Sequence edits in a minibinder against an L,D-TPase catalytic domain

The target was an L,D-TPase catalytic domain-containing protein from Alphaproteobacteria.

Target sequence: MVGSFAVVSYAADTRESERMLDQATRLEVTEPDSSARMDLSKQSLSKAVAAKLLPANARSLLRVRTKLRHGEYIWNDEGVPAGNISVFVDIRRQMISVFRGGHEIGTAVVVYGGEGHESPIGKFPIRSKYRDYHSRTYDAAMPHSMFLTNDGVAIHGNVMAAYRATKGCIGLPPEFAKLLFSVAHKGDIVEIAHSVEPGA

Starting binder sequence: MEEVRKKLKEVLDSPDFSMAQKKLIVAYVKLGLQLNQLTYEYFAAFVDKVKSMSDDEAKEMYDDMVSFAKFNNLEDVRPQ

This is the structural model for those sequences.
């Protein structure tokens, strides 16, 4: 389990069989606990990977006490050892997760291009990074841009100015884009997935 | 946010903006509030950009913004 973008996707919110994992979820209050993260069991991970909800290398998730809204994010890498950065984006749930050594250190709600301008599905290395990228076509600043493809698919901040340039791009809250930019390197893998609808 | 509201009122009361331009500026504010990404600096720059647009350009951008909001499951950004 694990929660989804609940404002819309949970409108009817009547599915009980899946609740136990998702509590839990990024969607519910957790018990008193000083831990910022919860470890993933092999069984939970296997199910989540099969549903394209998590990447195969995930080891722990940040605890989310309330449902994230647009512009909101959690970033906490306290206690997480040095390691490789990887990014997972689920376009169905509109969520991004940043992992270091398999431990989630950041998560946020994202926006992306419209119908007919969908983000590509797959694993993409960060090809280039620009702190202060400017789109000449749209005369728009795209701070903290991290390009994934040669034809201009990127992850970036400042969605307000650049939404027209977002043909397949992933738009982030500005401060989250800055944080990801500060830790990500050229070559780090961004996986973009479309998770499977919860089973019948 | 008081600065944005004051500037928006000035735009809406001004004869220097067409109705198409005013609708676009309102949609921008509604989008920015929902995305929690509205700043006075970016809003003021956007207003200056819109003032130089033709009505056709403003309508095209307005339609793109409405579609973008709908696709991302945001509330309608069209003015009432």
């Amino acid at each position: 389990m694990v929660g989804s973008f609940a404002v819309v996707s949970y409108a009817a919110d009547t599915r009980e069989s899946e609740r136990m994992l998702d509590q839990a979820t990024r969607l519910e209050v957790t018990e008193p606990d000083s831990s910022a993260r919860m470890d993933l069991s092999k069984q939970s991970l296997s199910k989540a990977v099969a549903a394209k909800l998590l990447p195969a290398n995930a080891r722990s998730l940040l605890r989310v006490r309330t449902k994230l809204r647009h512009g909101e994010y959690i970033w906490n890498d306290e206690g997480v050892p040095a390691g490789n950065i990887s990014v997972f984006v689920d376009i169905r749930r509109q969520m991004i997760s940043v992992f270091r050594g398999g431990h989630e250190i950041g998560t946020a709600v994202v926006v992306y291009g419209g119908e007919g301008h969908e983000s590509p599905i797959g694993k993409f290395p960060i090809r280039s990074k620009y702190r202060d990228y400017h789109s000449r076509t749209y005369d728009a600043a795209m701070p903290h841009s991290m390009f994934l493809t040669n034809d201009g698919v990127a992850i970036h901040g400042n969605v307000m100015a650049a939404y027209r340039a977002t043909k397949g791009c992933i738009g982030l809250p500005p401060e989250f884009a800055k944080l990801l930019f500060s830790v990500a390197h050229k070559g780090d893998i961004v996986e973009i997935a479309h998770s499977v609808e919860p089973g019948a | 946010m008081e600065e944005v509201r004051k500037k928006l009122k000035e735009v809406l009361d001004s004869p220097d903006f067409s109705m198409a331009q005013k609708k676009l500026i309102v949609a921008y504010v509604k989008l920015g509030l929902q995305l929690n990404q509205l700043t006075y600096e970016y809003f003021a720059a956007f207003v200056d950009k819109v003032k130089s647009m033709s009505d056709d350009e403003a309508k095209e951008m307005y339609d793109d913004m409405v579609s973008f909001a709908k696709f991302n499951n945001l509330e309608d950004v069209r003015p009432q």

All structures and outcomes below reflect how a prediction model saw the interface, and none was measured in a laboratory.

Trial 1. M61R, in helix 4 of the binder, was predicted to strengthen binding relative to the starting design. The methionine had rested against target Y163, whereas the arginine lay along target R164, close to another positive charge. Binder D64 lost its salt bridge to that target arginine, and binder L31 lost contact with target M160. These contacts did not explain the gain. The variant became the template, the best design so far, on which further edits were made.

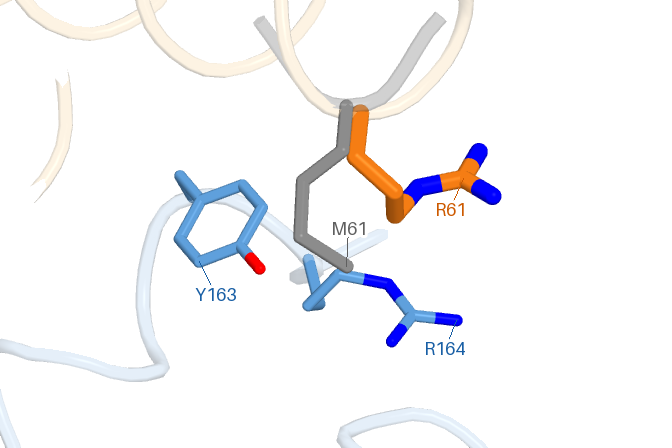
M61R beside target Y163 and R164, with the old side chain in gray, the new one in orange and target residues in blue. Throughout, dashed lines are the polar contacts of just the one model drawn; the text goes by what most predictions agree on, which may be fewer bonds.

Trial 2. Y28W/Q37F/F68W ranked lower than the template. The binder shifted, and its W28 only grazed target M160, against which the tyrosine had rested. Binder F37 reached target N158 and V159 but gave up M160 and P174. Binder W68 gained a hydrogen bond to the target Y112 backbone but left Y163, while binder N72 lost its bond to target Q94. The larger rings may have fitted poorly, though no single edit could be blamed.

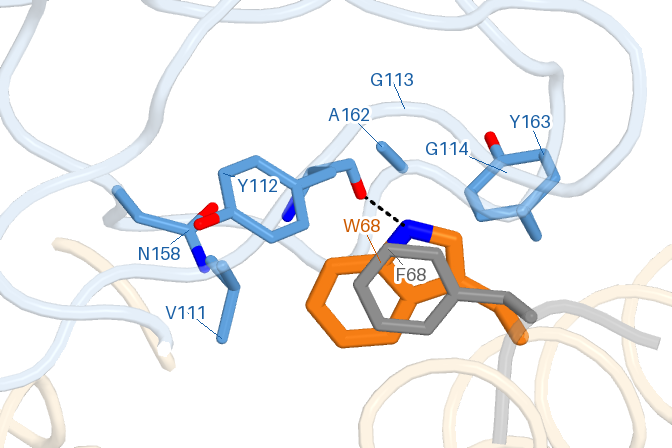
F68W with target V111, Y112, A162, Y163 and nearby residues.

Trial 3. With Q37T, in the loop after binder helix 2, predicted affinity decreased. Threonine still touched target M160 and P174 but no longer reached V159, and several neighboring contacts rearranged. The longer glutamine probably spanned this nonpolar patch better than a short, branched side chain.

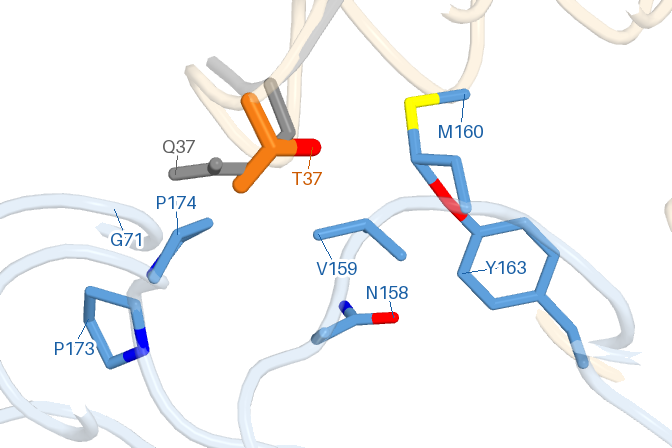
Q37T among target V159, M160, P174 and their neighbors.

Trial 4. For N72F, in binder helix 4, the predicted effect was strongly negative. The asparagine had touched target V111 and formed hydrogen bonds with target Q94 and the Y112 backbone. Phenylalanine lay against target Q94, Y112 and G114 without those bonds, and binder L74 lost contact with target H70. The site appeared to need a polar group that a ring could not supply.

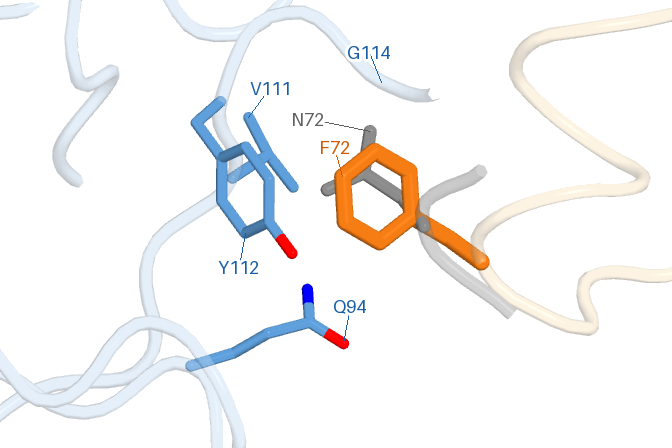
N72F with target Q94, V111, Y112 and G114.

Trial 5. Predicted binding was weaker with M65A. Both side chains touched target Y163 from binder helix 4, but alanine offers far less surface to an aromatic ring. The variant also brought binder K49 near the similarly charged target R164. Either change may have contributed.

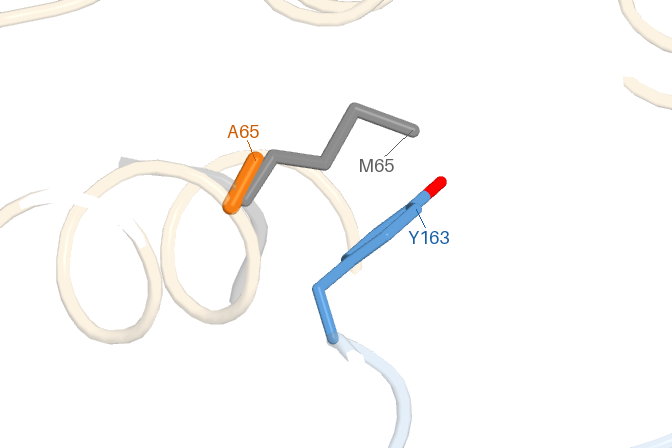
M65A next to target Y163.

Trial 6. L35F, in binder helix 2, ranked lower. Phenylalanine kept the leucine's contacts with target H70 and V159 and added V111 and M160. New hydrogen bonds appeared at binder N72 and N73, although binder Q37 lost target V159. The largely expanded contacts offered no clear reason for the decline.

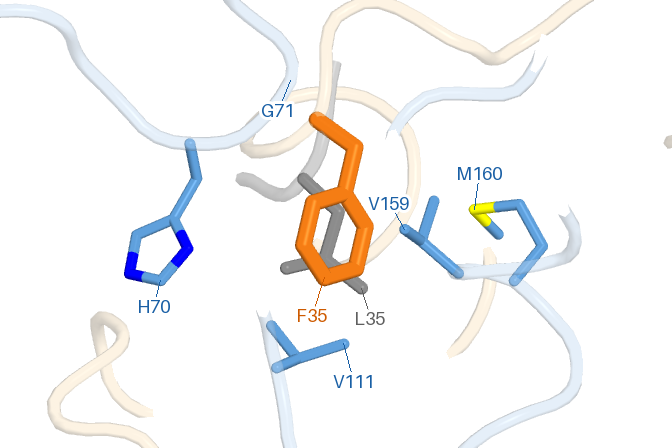
L35F with target H70, G71, V111, V159 and M160.

Trial 7. L74D, in the loop after binder helix 4, was predicted to weaken binding greatly. Leucine had lain against target H70; aspartate instead formed a salt bridge with target R69, and the binder moved. An exposed charge pair was apparently a poor substitute for nonpolar contact with the histidine ring.

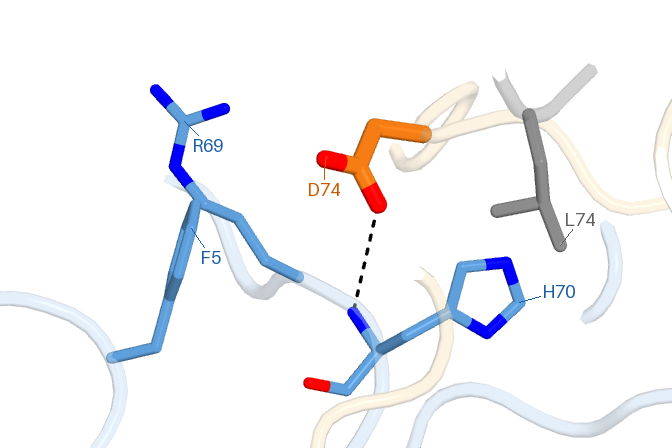
L74D with target F5, R69 and H70, the old binder laid onto the new pose.

Trial 8. Predicted affinity increased with E41D/Y42N/F43L, all in binder helix 3. Binder positions 41 and 43 had no consistent contact with the target before or after, and position 42 only brushed target M160 in both forms. Binder N73 gained a hydrogen bond to target Q94. The benefit was possibly indirect, through the way the helices sat together, and could not be assigned to one edit. All three were carried into the template.

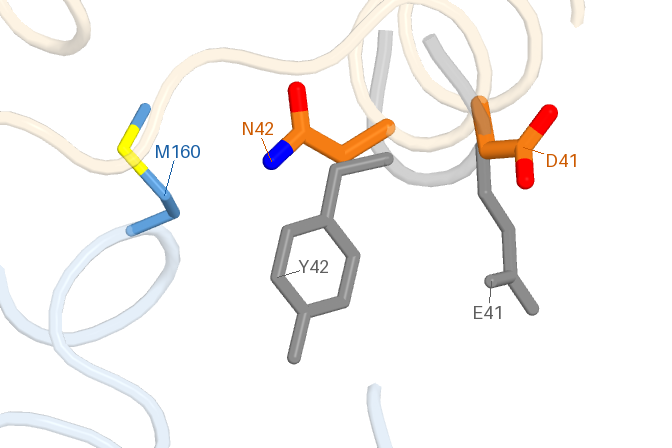
Y42N and E41D, shown with target M160.

Trial 9. The predicted effect of Q34M, in binder helix 2, was negative. Neither side chain made more than marginal contact with target H70, but binder N36 lost its hydrogen bond to the backbone of that histidine. The glutamine may have helped to position the adjacent binder loop.

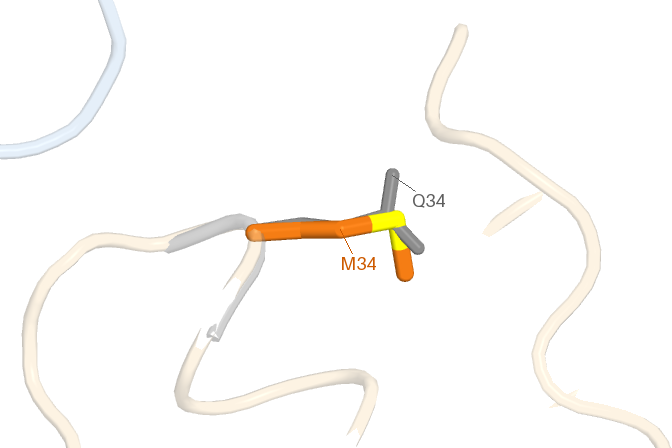
Q34M, with no target residue close enough to be drawn.

Trial 10. N73T, in the loop after binder helix 4, ranked far lower. The asparagine's hydrogen bond to target Q94 disappeared, and the binder adopted a different pose in which threonine only skimmed target R93. Although also polar, threonine probably lacked the reach and geometry of the amide.

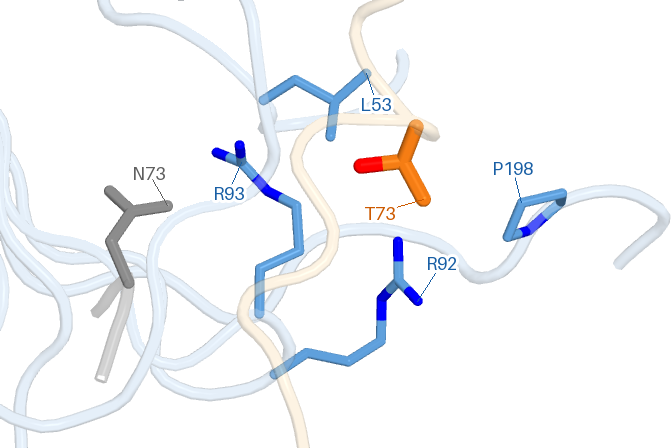
N73T with target L53, R92, R93 and P198, the old binder laid onto the new pose.

Trial 11. Predicted binding was much weaker for Y28E/M65W/L74F. In the template, these binder positions had touched target M160, Y163 and H70, respectively. The variant could not be placed reliably on the target, so its contacts were unknown. A charge beside methionine or crowding by the new rings were plausible causes, but could not be separated.

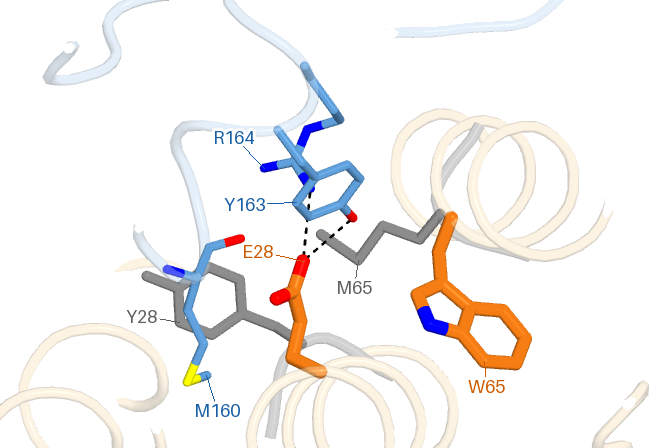
Y28E and M65W with target M160, Y163 and R164.

Trial 12. R61V/M65W/N73L sharply decreased predicted affinity. The replaced binder residues had met target R164, Y163 and Q94, respectively, and again no dependable binding arrangement emerged. Leucine could not have reproduced the side-chain hydrogen bond of binder N73. M65W was shared with trial 11, which made it suspect, but it was never tested alone.

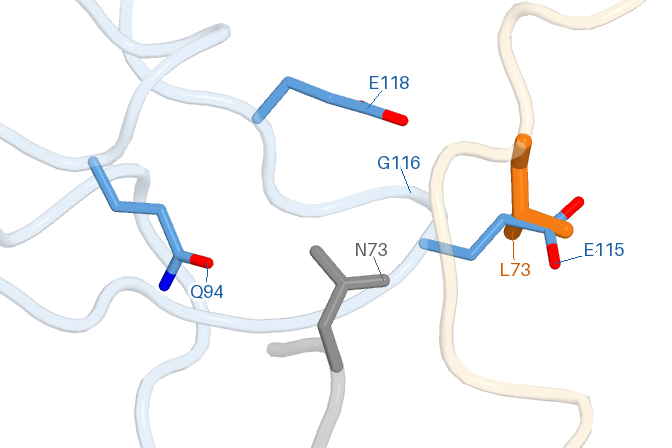
N73L with target Q94, E115, G116 and E118, the variant laid onto the earlier design's pose.

Trial 13. Q34R/F71Y/L74A had a large negative predicted effect. Binder position 34 remained at the fringe of target H70. In helix 4, binder F71 had covered the target loop from Y112 to E115; tyrosine formed a hydrogen bond with E115 but lost Y112 and G113. Binder A74 touched target H70 and Q94 and bonded to H70 through its backbone, yet the pose shifted and binder N73 lost its bond to target Q94. Removal of the leucine may have contributed, as in trial 7.

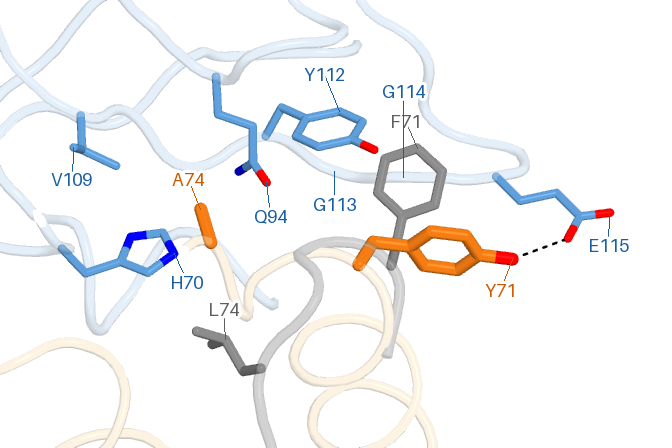
F71Y and L74A with target H70, Q94 and the Y112 to E115 loop.

Trial 14. N36R/S67K/F71D ranked higher than the template. Binder R36 kept the hydrogen bond to the target H70 backbone and added contact with target R69, despite their matching charges. Binder K67 bonded to the target E115 backbone, where serine had made no lasting contact. Binder D71 replaced the ring's broad coverage with hydrogen bonds to target Y112 and the E115 backbone, while touching G114 and lying near the negative charge of E115. Polar groups may have suited this glycine-rich loop, but no edit was isolated. All three entered the template.

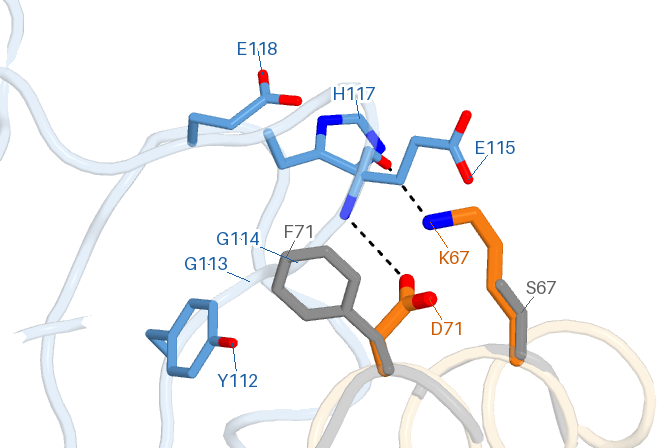
F71D and S67K with the target Y112 to E115 loop, H117 and E118.

Trial 15. D71T left predicted binding essentially unchanged, and the template was retained. Threonine touched target Y112 and G114 without the aspartate's hydrogen bonds, and binder K67 also lost its bond to target E115. Either those bonds contributed little, or removing a negative charge near target E115 offset their loss.

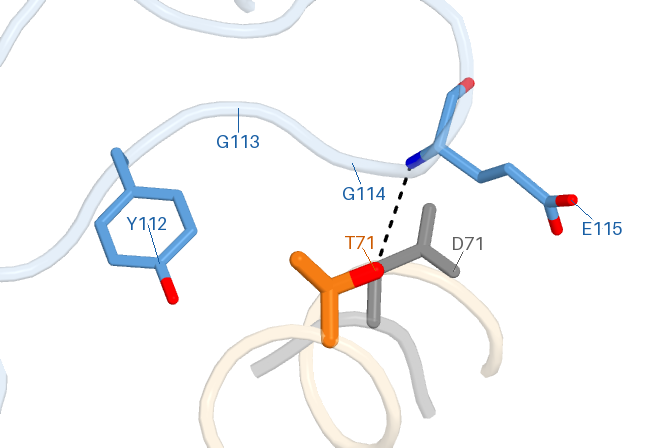
D71T with target Y112, G113, G114 and E115.

Trial 16. R61V/F68I/L74E was predicted to weaken binding substantially. Binder V61 touched target Y163, as the arginine had in this template, while binder I68 kept target A162 and Y163 but lost V111. Binder E74 met target R69 and H70 and bonded to the H70 backbone. The pose shifted and the bond between binder N73 and target Q94 broke. The result echoed the other replacements of binder L74, though the accompanying edits could also have mattered.

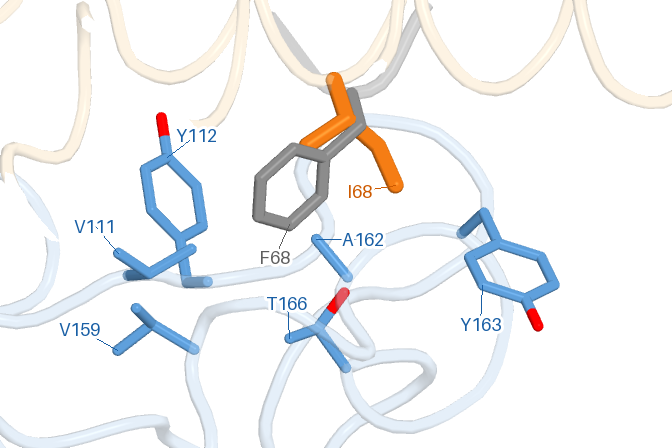
F68I with target V111, A162, Y163 and surrounding residues.

Trial 17. L35I/F46N/K49M ranked much lower. Binder I35 retained target H70 and V159 and added M160. In helix 3, binder N46 lost the phenylalanine's faint contact with target Y163, and binder M49 gave up the lysine's hydrogen bond to the target D139 backbone, only grazing R164. The lost bond or disturbed packing within the binder might have been responsible.

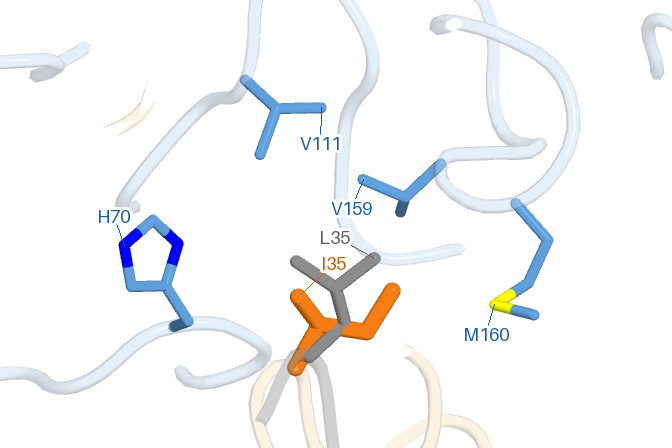
L35I with target H70, V111, V159 and M160.

Trial 18. With L35W/N42L/D71M, predicted affinity decreased steeply. Binder W35 left target H70 and V159 for V111, N158 and M160, while binder position 42 stayed peripheral. Binder M71 covered target Y112 to E115 without the aspartate's hydrogen bonds. Binder Q37 lost target V159, and binder K49 and K67 lost their bonds to the target backbone. Because trial 15 had tolerated similar losses at positions 67 and 71, the bulky tryptophan was a plausible, unconfirmed cause.

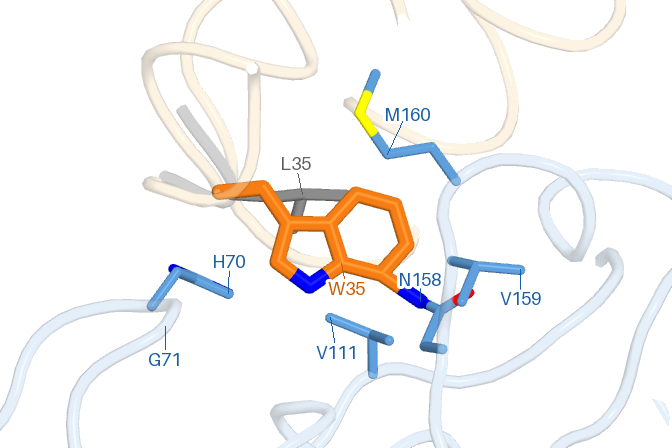
L35W with target H70, V111, N158, V159 and M160.

The best design overall came from trial 14 and carried N36R/E41D/Y42N/F43L/M61R/S67K/F71D. It ranked far higher than the starting design, and its interface was predicted with confidence.

Final binder sequence: MEEVRKKLKEVLDSPDFSMAQKKLIVAYVKLGLQLRQLTYDNLAAFVDKVKSMSDDEAKERYDDMVKFAKDNNLEDVRPQ

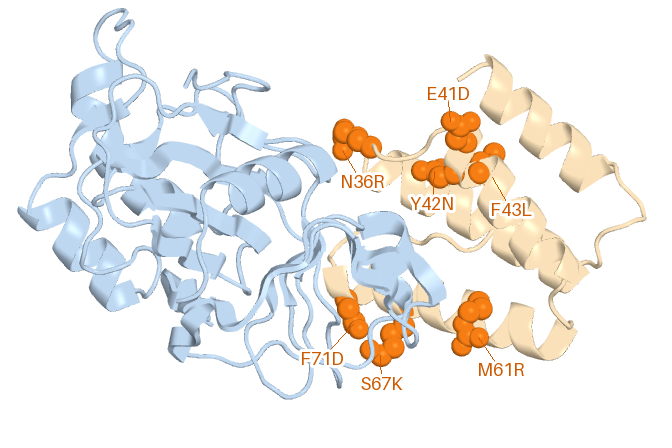
The whole final complex, with the target in pale blue, the binder in pale orange and side chains that differ from the start as orange spheres.

The predictions favored a binder that combined closely fitted packing with well-placed amides. Binder N72 and N73 supplied hydrogen bonds to target Q94, with N72 also engaging the Y112 backbone, and replacing either alone carried a large predicted cost. Target H70 was best served by leucines at binder positions 35 and 74, and the target V159, M160 and P174 patch by the long side chain of binder Q37. Around target Y163, the predictions favored methionine over alanine at binder position 65 and arginine over methionine at 61. Binder Y28 against target M160, F68 across target V111, A162 and Y163, and K49 at the target D139 backbone completed this face, although none was varied alone.

Beside target G114 and E115, a small polar residue at binder position 71, aspartate or threonine, was compatible with the top ranking, in the company of binder R36 and K67. Away from the main contacts, the predictions favored glutamine over methionine at binder position 34, and D41, N42 and L43 as a set. They argued against larger aromatic rings at the existing packing sites, an acidic residue at binder position 74, and any loss of the two asparagines. Extra contacts or a new salt bridge did not ensure stronger predicted binding, and neighboring like charges did not rule it out.